Nanobody substitutions against a DUF1488 domain-containing protein

Target, a DUF1488 domain-containing protein (possibly one domain of it): MDVATLYEAARNAGLLTAVTVAGTTVQCAFRAPDETVLDGFALSRDYQIDYPASWLTLAVGDTVEVAGNTFQVRDVRAIGDGTERRASLTQL

Starting nanobody, numbered sequentially along the chain: QVQLVESGGGLVQPGGSLRLSCAASGFTFRLYPMNWVRQPPGKGLEWVSAINGDGSDTYYADSVEGRFTIIRDNDKKMVYLQMTSLKTEDTAVYYCARVDAFTLIRLLRGQPPEGQGTQVTVSS

Modelled complex:
């Protein structure tokens, strides 16, 4: 089963989140940081989206909108067999 | 970060009972449906049961319906699986899993949820 098919299943189950970049909206797997960090010294602000490389191209510095908030792409890396991407986001 | 810790497994005779527990932390527990999945020895993952966020709807695989009960306690952030009338085919590692995109994609790849799971062995 290829990566796009897995993400289509997640989309059809209503589990993906709309990510808007440059006026185009793509459904991605979005993870917001947990507000309660285990050690209690600082809240994590690491936001993340995962998506098929065929659905979306992002670069460091791009601005995206997710769940009504604006983020800047901090890092983009290939995961798995290279057909899936993970972008780390910083909330603006 | 999301943490799910399973416990309560053990060795039990056919016809016996066990209660599995899953302690959740690192997310707003009441907002997420939860699953139990299992992996019998040498076999792929098998979905067992699910419960919605407020506990009002429960779902079971045909092979366990009438014998297993899924329960959640949103105050304690716990999911349980009450197992009765256990059979040798119930022998497996049991995992709890949150219903979300990351977990679904992992499960569709045939990968167990992250965590150790808890071993249930049903044997004479």
């Amino acid at each position: 089963m290829d990566v796009a098919t897995l993400y289509e299943a997640a989309r059809n189950a209503g589990l993906l989140t709309a990510v808007t970049v440059a006026g185009t909206t793509v459904q991605c797997a979005f993870r917001a940081p947990d507000e309660t960090v285990l050690d209690g010294f600082a809240l994590s602000r690491d936001y993340q989206i995962d998506y098929p490389a065929s659905w979306l191209t992002l670069a460091v510095g791009d601005t995206v909108e997710v769940a009504g908030n604006t983020f800047q792409v901090r890092d983009v890396r290939a995961i798995g067999d290279g057909t899936e991407r993970r972008a780390s986001l910083t909330q603006l | 970060q999301v943490q799910l810790v399973e416990s309560g497994g053990g060795l039990v005779q056919p016809g016996g009972s066990l209660r599995l527990s899953c302690a959740a932390s690192g997310f707003t527990f009441r907002l997420y449906p939860m699953n139990w999945v299992r992996q019998p020895p040498g076999k792929g993952l098998e979905w067992v049961s699910a419960i919605n966020g407020d506990g009002s709807d429960t779902y079971y695989a045909d092979s366990v319906e009438g014998r297993f009960t899924i329960i959640r306690d949103n105050d304690k952030k716990m999911v349980y699986l009450q197992m009765t009338s256990l059979k040798t085919e119930d022998t497996a590692v049991y995992y709890c899993a949150r219903v979300d995109a990351f977990t679904l994609i992992r499960l569709l790849r045939g990968q167990p949820p992250e965590g150790q799971g808890t071993q249930v062995t049903v044997s004479s």

All structures and binding outcomes here were computed, and none was measured.

1. Mutant Asp57Thr was flagged as down in predicted affinity. Binder Asp57, in CDR2, had no stable contact with the target, and the mutant could not be placed reliably, so contacts did not explain the loss. The starting design remained the running best.

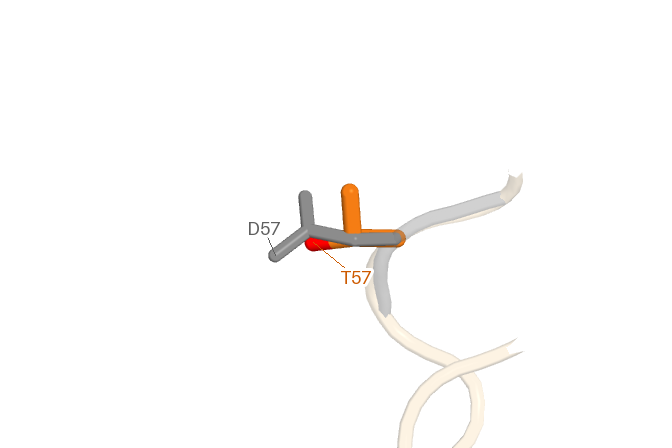
Asp57Thr laid onto the earlier pose, with the old side chain gray, the new one orange and no target residue (blue in other close-ups) near enough to draw. Throughout, dashed lines are the polar contacts of just the one model drawn; the description keeps to bonds found in a majority of the models.

2. On this prediction, Val99Ser/Leu108Tyr would make binding much weaker. In the binder's CDR3, Val99 had rested against target Leu15 and Leu108 against target Leu6. The mutant had no convincing binding mode. Polar serine or bulkier tyrosine may have suited those leucines poorly, but their effects were not separated, and both were dropped.

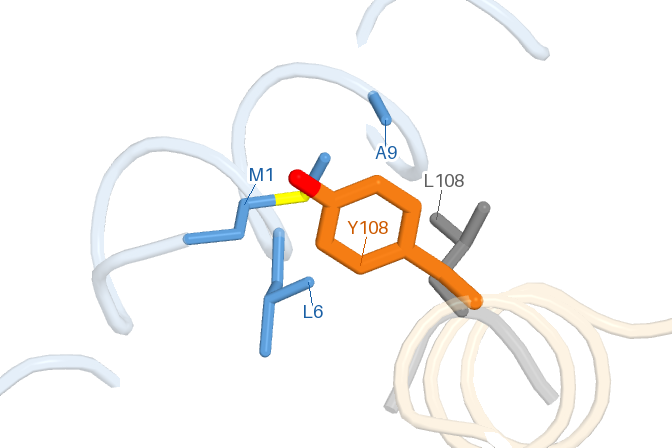
Leu108Tyr laid onto the earlier pose, with target Met1, Leu6 and Ala9.

3. Leu104Val made predicted binding weaker and was not kept. This CDR3 leucine had lain against Ala10 on a target helix and Leu15 on the following loop. With valine, the binder's placement became uncertain. Although still hydrophobic, valine was probably too short to bridge the two as well.

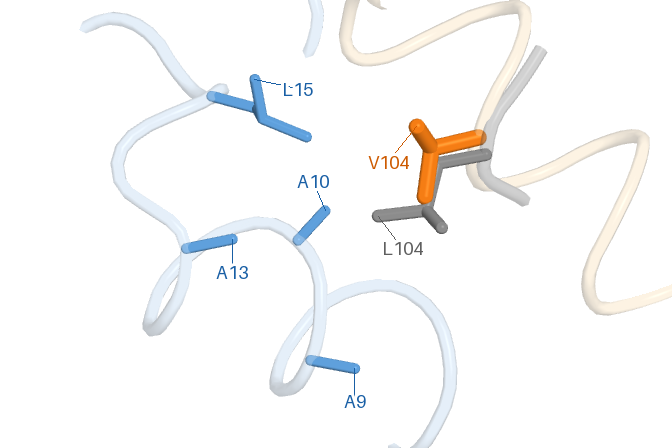
Leu104Val beside target Ala9, Ala10, Ala13 and Leu15.

4. With Asp100Ile/Phe102Asp in place, the binder was expected to bind far worse. In CDR3, Asp100 had only grazed target Leu15, whereas Phe102 had covered target Ala29, Phe30, Arg31 and Asp50. No dependable complex emerged. Trading a ring for a carboxylate near target Asp50 could have cost packing and added repulsion, though isoleucine may also have contributed.

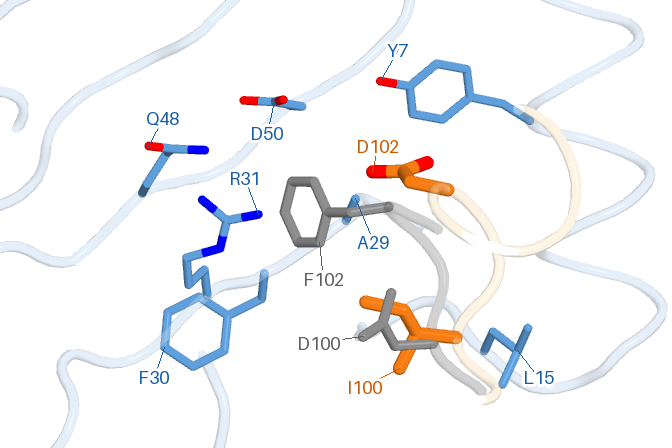
Asp100Ile/Phe102Asp laid onto the earlier pose, with target Leu15, Ala29, Phe30, Arg31 and Asp50.

5. Asp100Leu seemed to diminish predicted affinity greatly. The mutant found no settled position on the target, which the aspartate's marginal contact with target Leu15 did little to explain. CDR3 may have needed a polar side chain here to hold its shape.

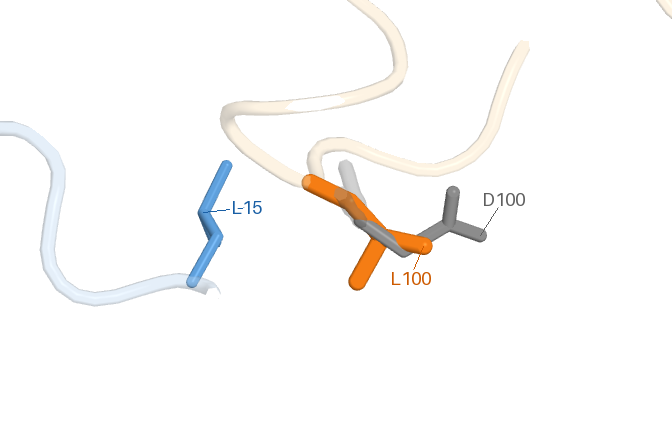
Asp100Leu laid onto the earlier pose, with target Leu15.

6. The effect of Ala101Trp on modelled binding was strongly detrimental. The methyl group of this CDR3 alanine had fitted against target Leu15 and Ala29. The tryptophan mutant could not be positioned with confidence, suggesting too little room for an indole.

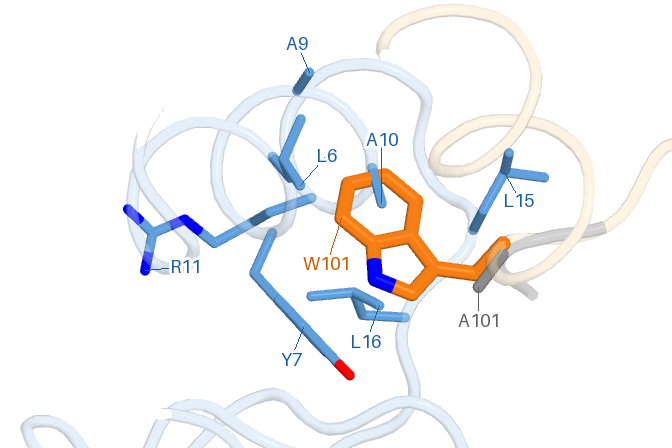
Ala101Trp laid onto the earlier pose, with target residues including Tyr7, Ala10, Leu15 and Leu16.

7. Mutant Arg109Leu was flagged as far down in predicted affinity. Arg109, in CDR3, had leaned on target Leu6 and formed a salt bridge with Glu84 on a target strand. Leucine offered hydrocarbon but no charge, so losing that bridge plausibly explained why no reliable complex was found.

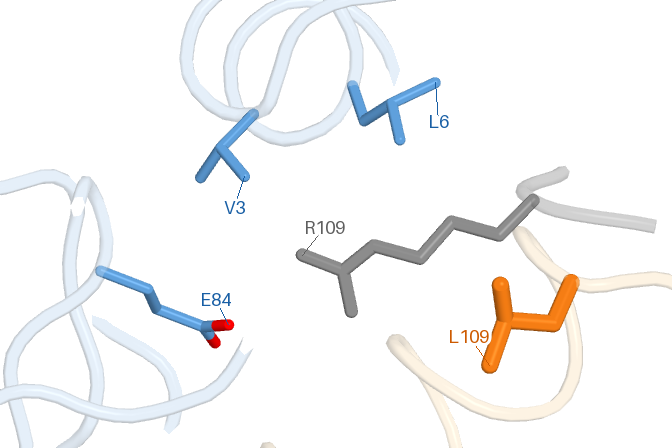
Arg109Leu beside target Val3, Leu6 and Glu84.

8. As modelled, Leu104Ser would make binding much weaker. The leucine's packing against target Ala10 and Leu15 gave way to an uncertain arrangement. Serine is smaller than valine and polar, and its larger penalty fitted a need for both reach and hydrophobicity at this position.

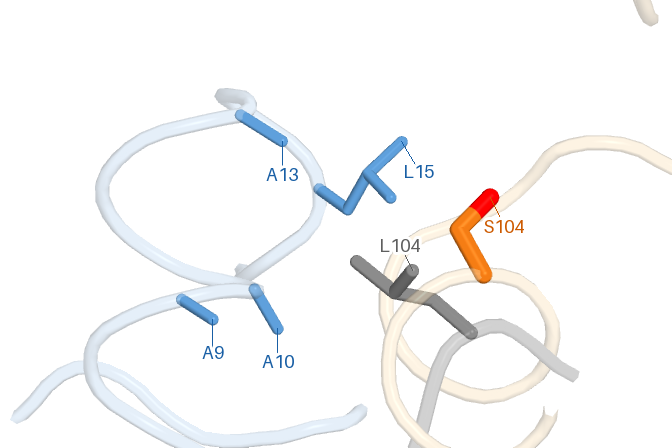
Leu104Ser laid onto the earlier pose, with target Ala9, Ala10, Ala13 and Leu15.

9. Val99Gly made computed binding weaker. It removed the side chain that had met target Leu15, and the binding mode was no longer well defined. Lost packing, a more flexible start to CDR3, or both could have been responsible.

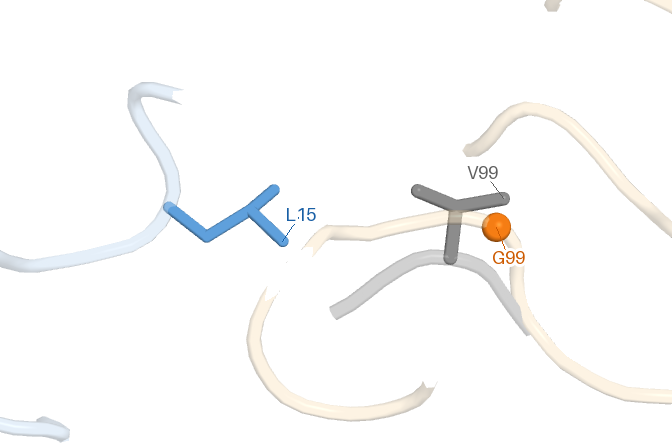
Val99Gly laid onto the earlier pose, with target Leu15.

10. With Ala101Trp/Phe102Tyr in place, the binder was predicted to bind far worse. The original pair had spanned target Leu15, Ala29, Phe30, Arg31 and Asp50, and the new pair gave no trustworthy placement. Ala101Trp alone had already caused a large loss, so little could be concluded about tyrosine.

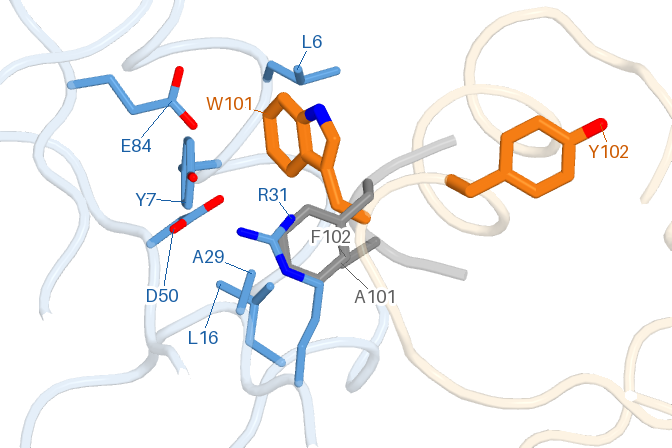
Ala101Trp/Phe102Tyr among target residues including Tyr7, Ala29, Arg31 and Asp50.

11. Phe27Asp/Ile105Leu seemed to leave predicted affinity about intact. Binder position 27, in CDR1, had no lasting target contact before or after. In CDR3, Leu105 kept the isoleucine's contacts with target Leu6 and Tyr7 but lost Ala10, suggesting that this helix face tolerated a similar aliphatic shape. The starting design was still the running best.

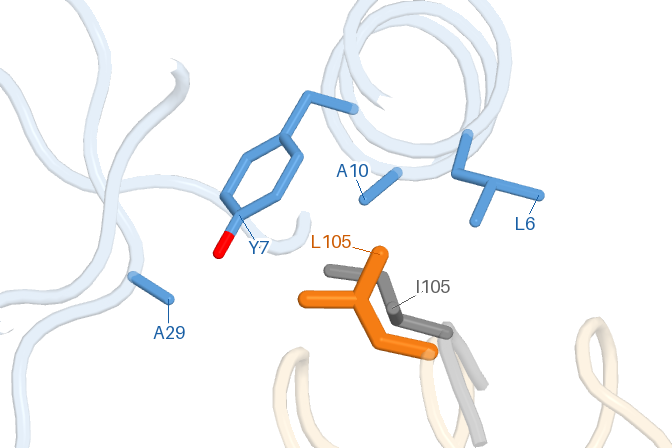
Ile105Leu beside target Leu6, Tyr7, Ala10 and Ala29.

12. The effect of Phe27Arg/Gly53Glu on predicted binding was favorable. Unlike the phenylalanine, binder Arg27 engaged the target, making a backbone hydrogen bond to Asp34, contacts with Glu35 and Thr36, and a salt bridge with Glu35. Binder Thr28 also gained hydrogen bonds to target Asp34. Position 53, in CDR2, had no consistent contact either way. Pairing a positive charge with this acidic stretch was the likelier cause, although neither substitution was tested alone. Both entered the running best.

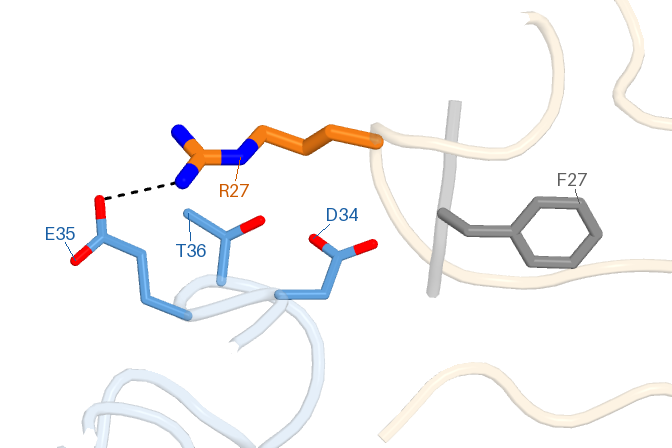
Phe27Arg beside target Asp34, Glu35 and Thr36.

13. Mutant Asp100Asn/Phe102His was flagged as far below the running best in predicted affinity. Binder Asp100 had brushed target Leu15, while Phe102 had lain across the target's strands at Ala29, Phe30, Arg31 and Asp50. The mutant lacked a credible bound position. The smaller, more polar histidine ring may have packed poorly, but this pair could not establish that.

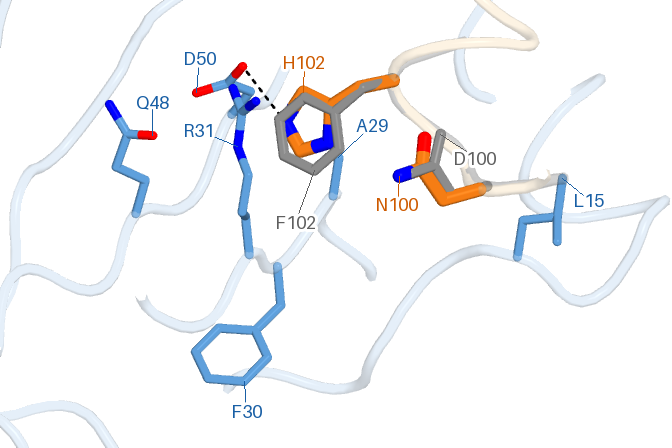
Asp100Asn/Phe102His beside target Leu15, Ala29, Phe30, Arg31, Gln48 and Asp50.

14. On this prediction, Ala101Tyr/Leu104Phe would make binding much weaker. Both original residues had touched target Leu15, with alanine also meeting target Ala29 and leucine target Ala10. No clear binding mode survived. Two aromatic rings probably overfilled the patch, though either alone might have been enough.

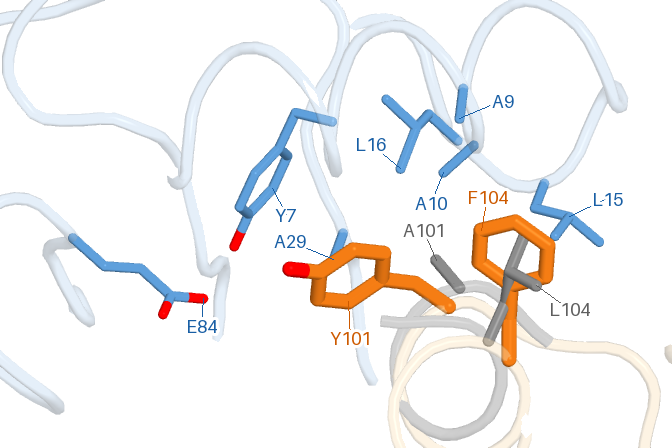
Ala101Tyr/Leu104Phe among target residues including Tyr7, Ala10, Leu15 and Ala29.

15. Phe102Tyr/Ile105Thr made modelled binding weaker, and the binder adopted a different pose. Of the phenylalanine's target contacts, Tyr102 retained only Arg31, while Thr105 lost the isoleucine's hold on target Leu6, Tyr7 and Ala10. Each substitution put a hydroxyl where a nonpolar side chain had packed, and either could have unsettled the fit.

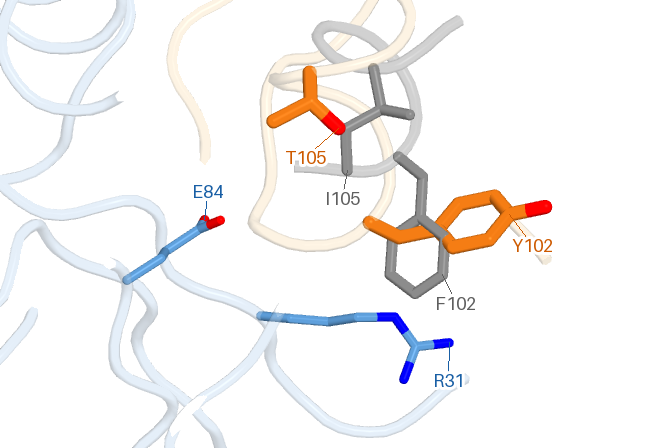
Phe102Tyr/Ile105Thr with target Arg31 and Glu84, the old binder laid onto the new pose.

16. With Arg27His/Thr28Leu in place, the binder was expected to bind far worse. These CDR1 residues had hydrogen-bonded to target Asp34, and the arginine had paired with target Glu35. The mutant's placement was unresolved. Histidine is mostly neutral and leucine has no hydroxyl, so both plausibly matched the acidic stretch less well. The running best kept Arg27 and Thr28.

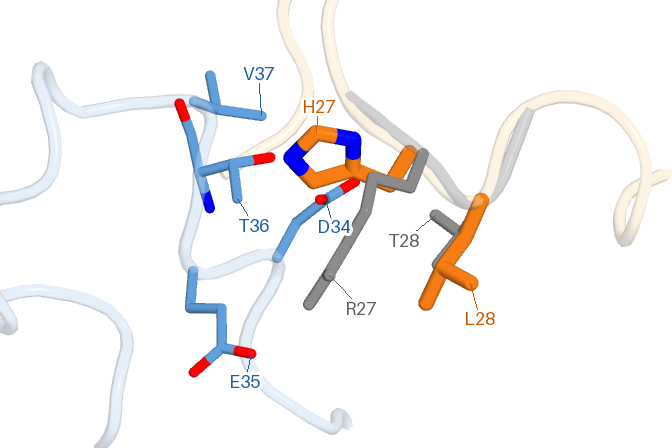
Arg27His/Thr28Leu laid onto the earlier pose, with target Asp34, Glu35, Thr36 and Val37.

17. Gly26Asp seemed to enhance predicted affinity and joined the running best. The CDR1 glycine had just reached target Asp34, whereas the aspartate made no persistent contact. The pose shifted: binder Thr28 lost its hydrogen bonds to target Asp34, framework Trp47 met target Asn12 and Ala13, and binder Ala50 also met that alanine. The benefit appeared indirect, perhaps because charge repulsion or a stiffer loop favored the new seating.

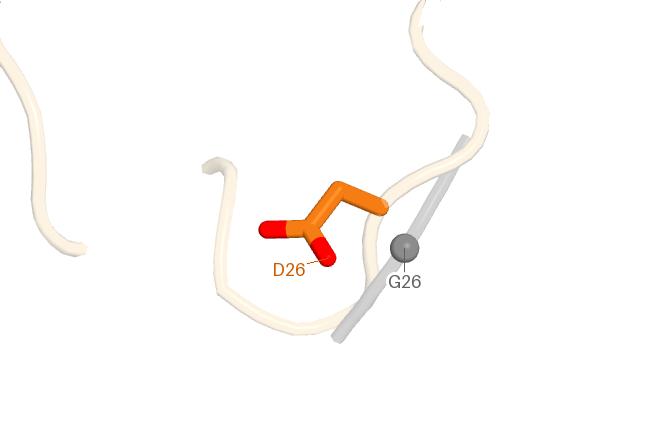
Gly26Asp, the old binder laid onto the new pose, with no target residue near enough to draw.

18. The effect of Leu31Lys/Asp100Asn on computed binding was favorable, and both were carried forward. Neither residue at CDR1 position 31 held a target contact. Binder Asp100 had only skimmed target Leu15 and Arg31, but Asn100 settled against target Leu38. A neutral amide may have suited that leucine better than a charge while keeping the loop polar, although a contribution from lysine could not be excluded. The result also pointed toward histidine as the problem in mutant 13, albeit on a different background.

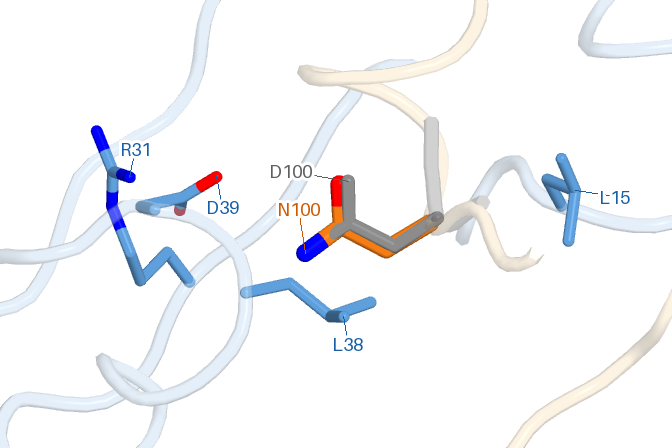
Asp100Asn beside target Leu15, Arg31, Leu38 and Asp39.

The overall best, predicted to bind far better than the start, carried Gly26Asp/Phe27Arg/Leu31Lys/Gly53Glu/Asp100Asn: QVQLVESGGGLVQPGGSLRLSCAASDRTFRKYPMNWVRQPPGKGLEWVSAINEDGSDTYYADSVEGRFTIIRDNDKKMVYLQMTSLKTEDTAVYYCARVNAFTLIRLLRGQPPEGQGTQVTVSS

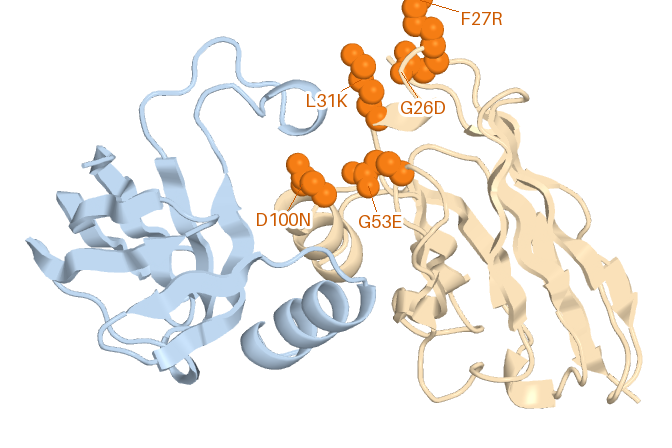
The final complex, with the target pale blue, the binder pale orange and side chains that differ from the start as orange spheres.

The predictions favored a closely fitted, hydrophobic CDR3. On the binder, that meant a small Ala101 against target Leu15 and Ala29, an aromatic Phe102 across the strands, and a full-length aliphatic Leu104 against target Ala10 and Leu15. Position 105 took isoleucine, or apparently leucine, against target Leu6 and Tyr7, and a positive Arg109 paired with target Glu84.

Around this core, the confidently modelled final interface placed binder Trp47, Ala50 and Tyr59 along target residues Asn12 to Gly14, and binder Pro33 on target Leu15. Binder Tyr32, Arg98, Asn100 and Thr103 gathered around target Leu38, while binder Arg106 paired with target Asp39. Binder Arg27 was retained, but its earlier contacts were not among the final ones.

The predictions favored keeping binder position 100 polar and retaining Val99, though that valine was also absent from the final contacts. They argued against bulk at 101, shorter side chains at 104 and loss of charge at 109. More polar residues at 102 and 105 also looked unfavorable, but were tried only alongside other substitutions.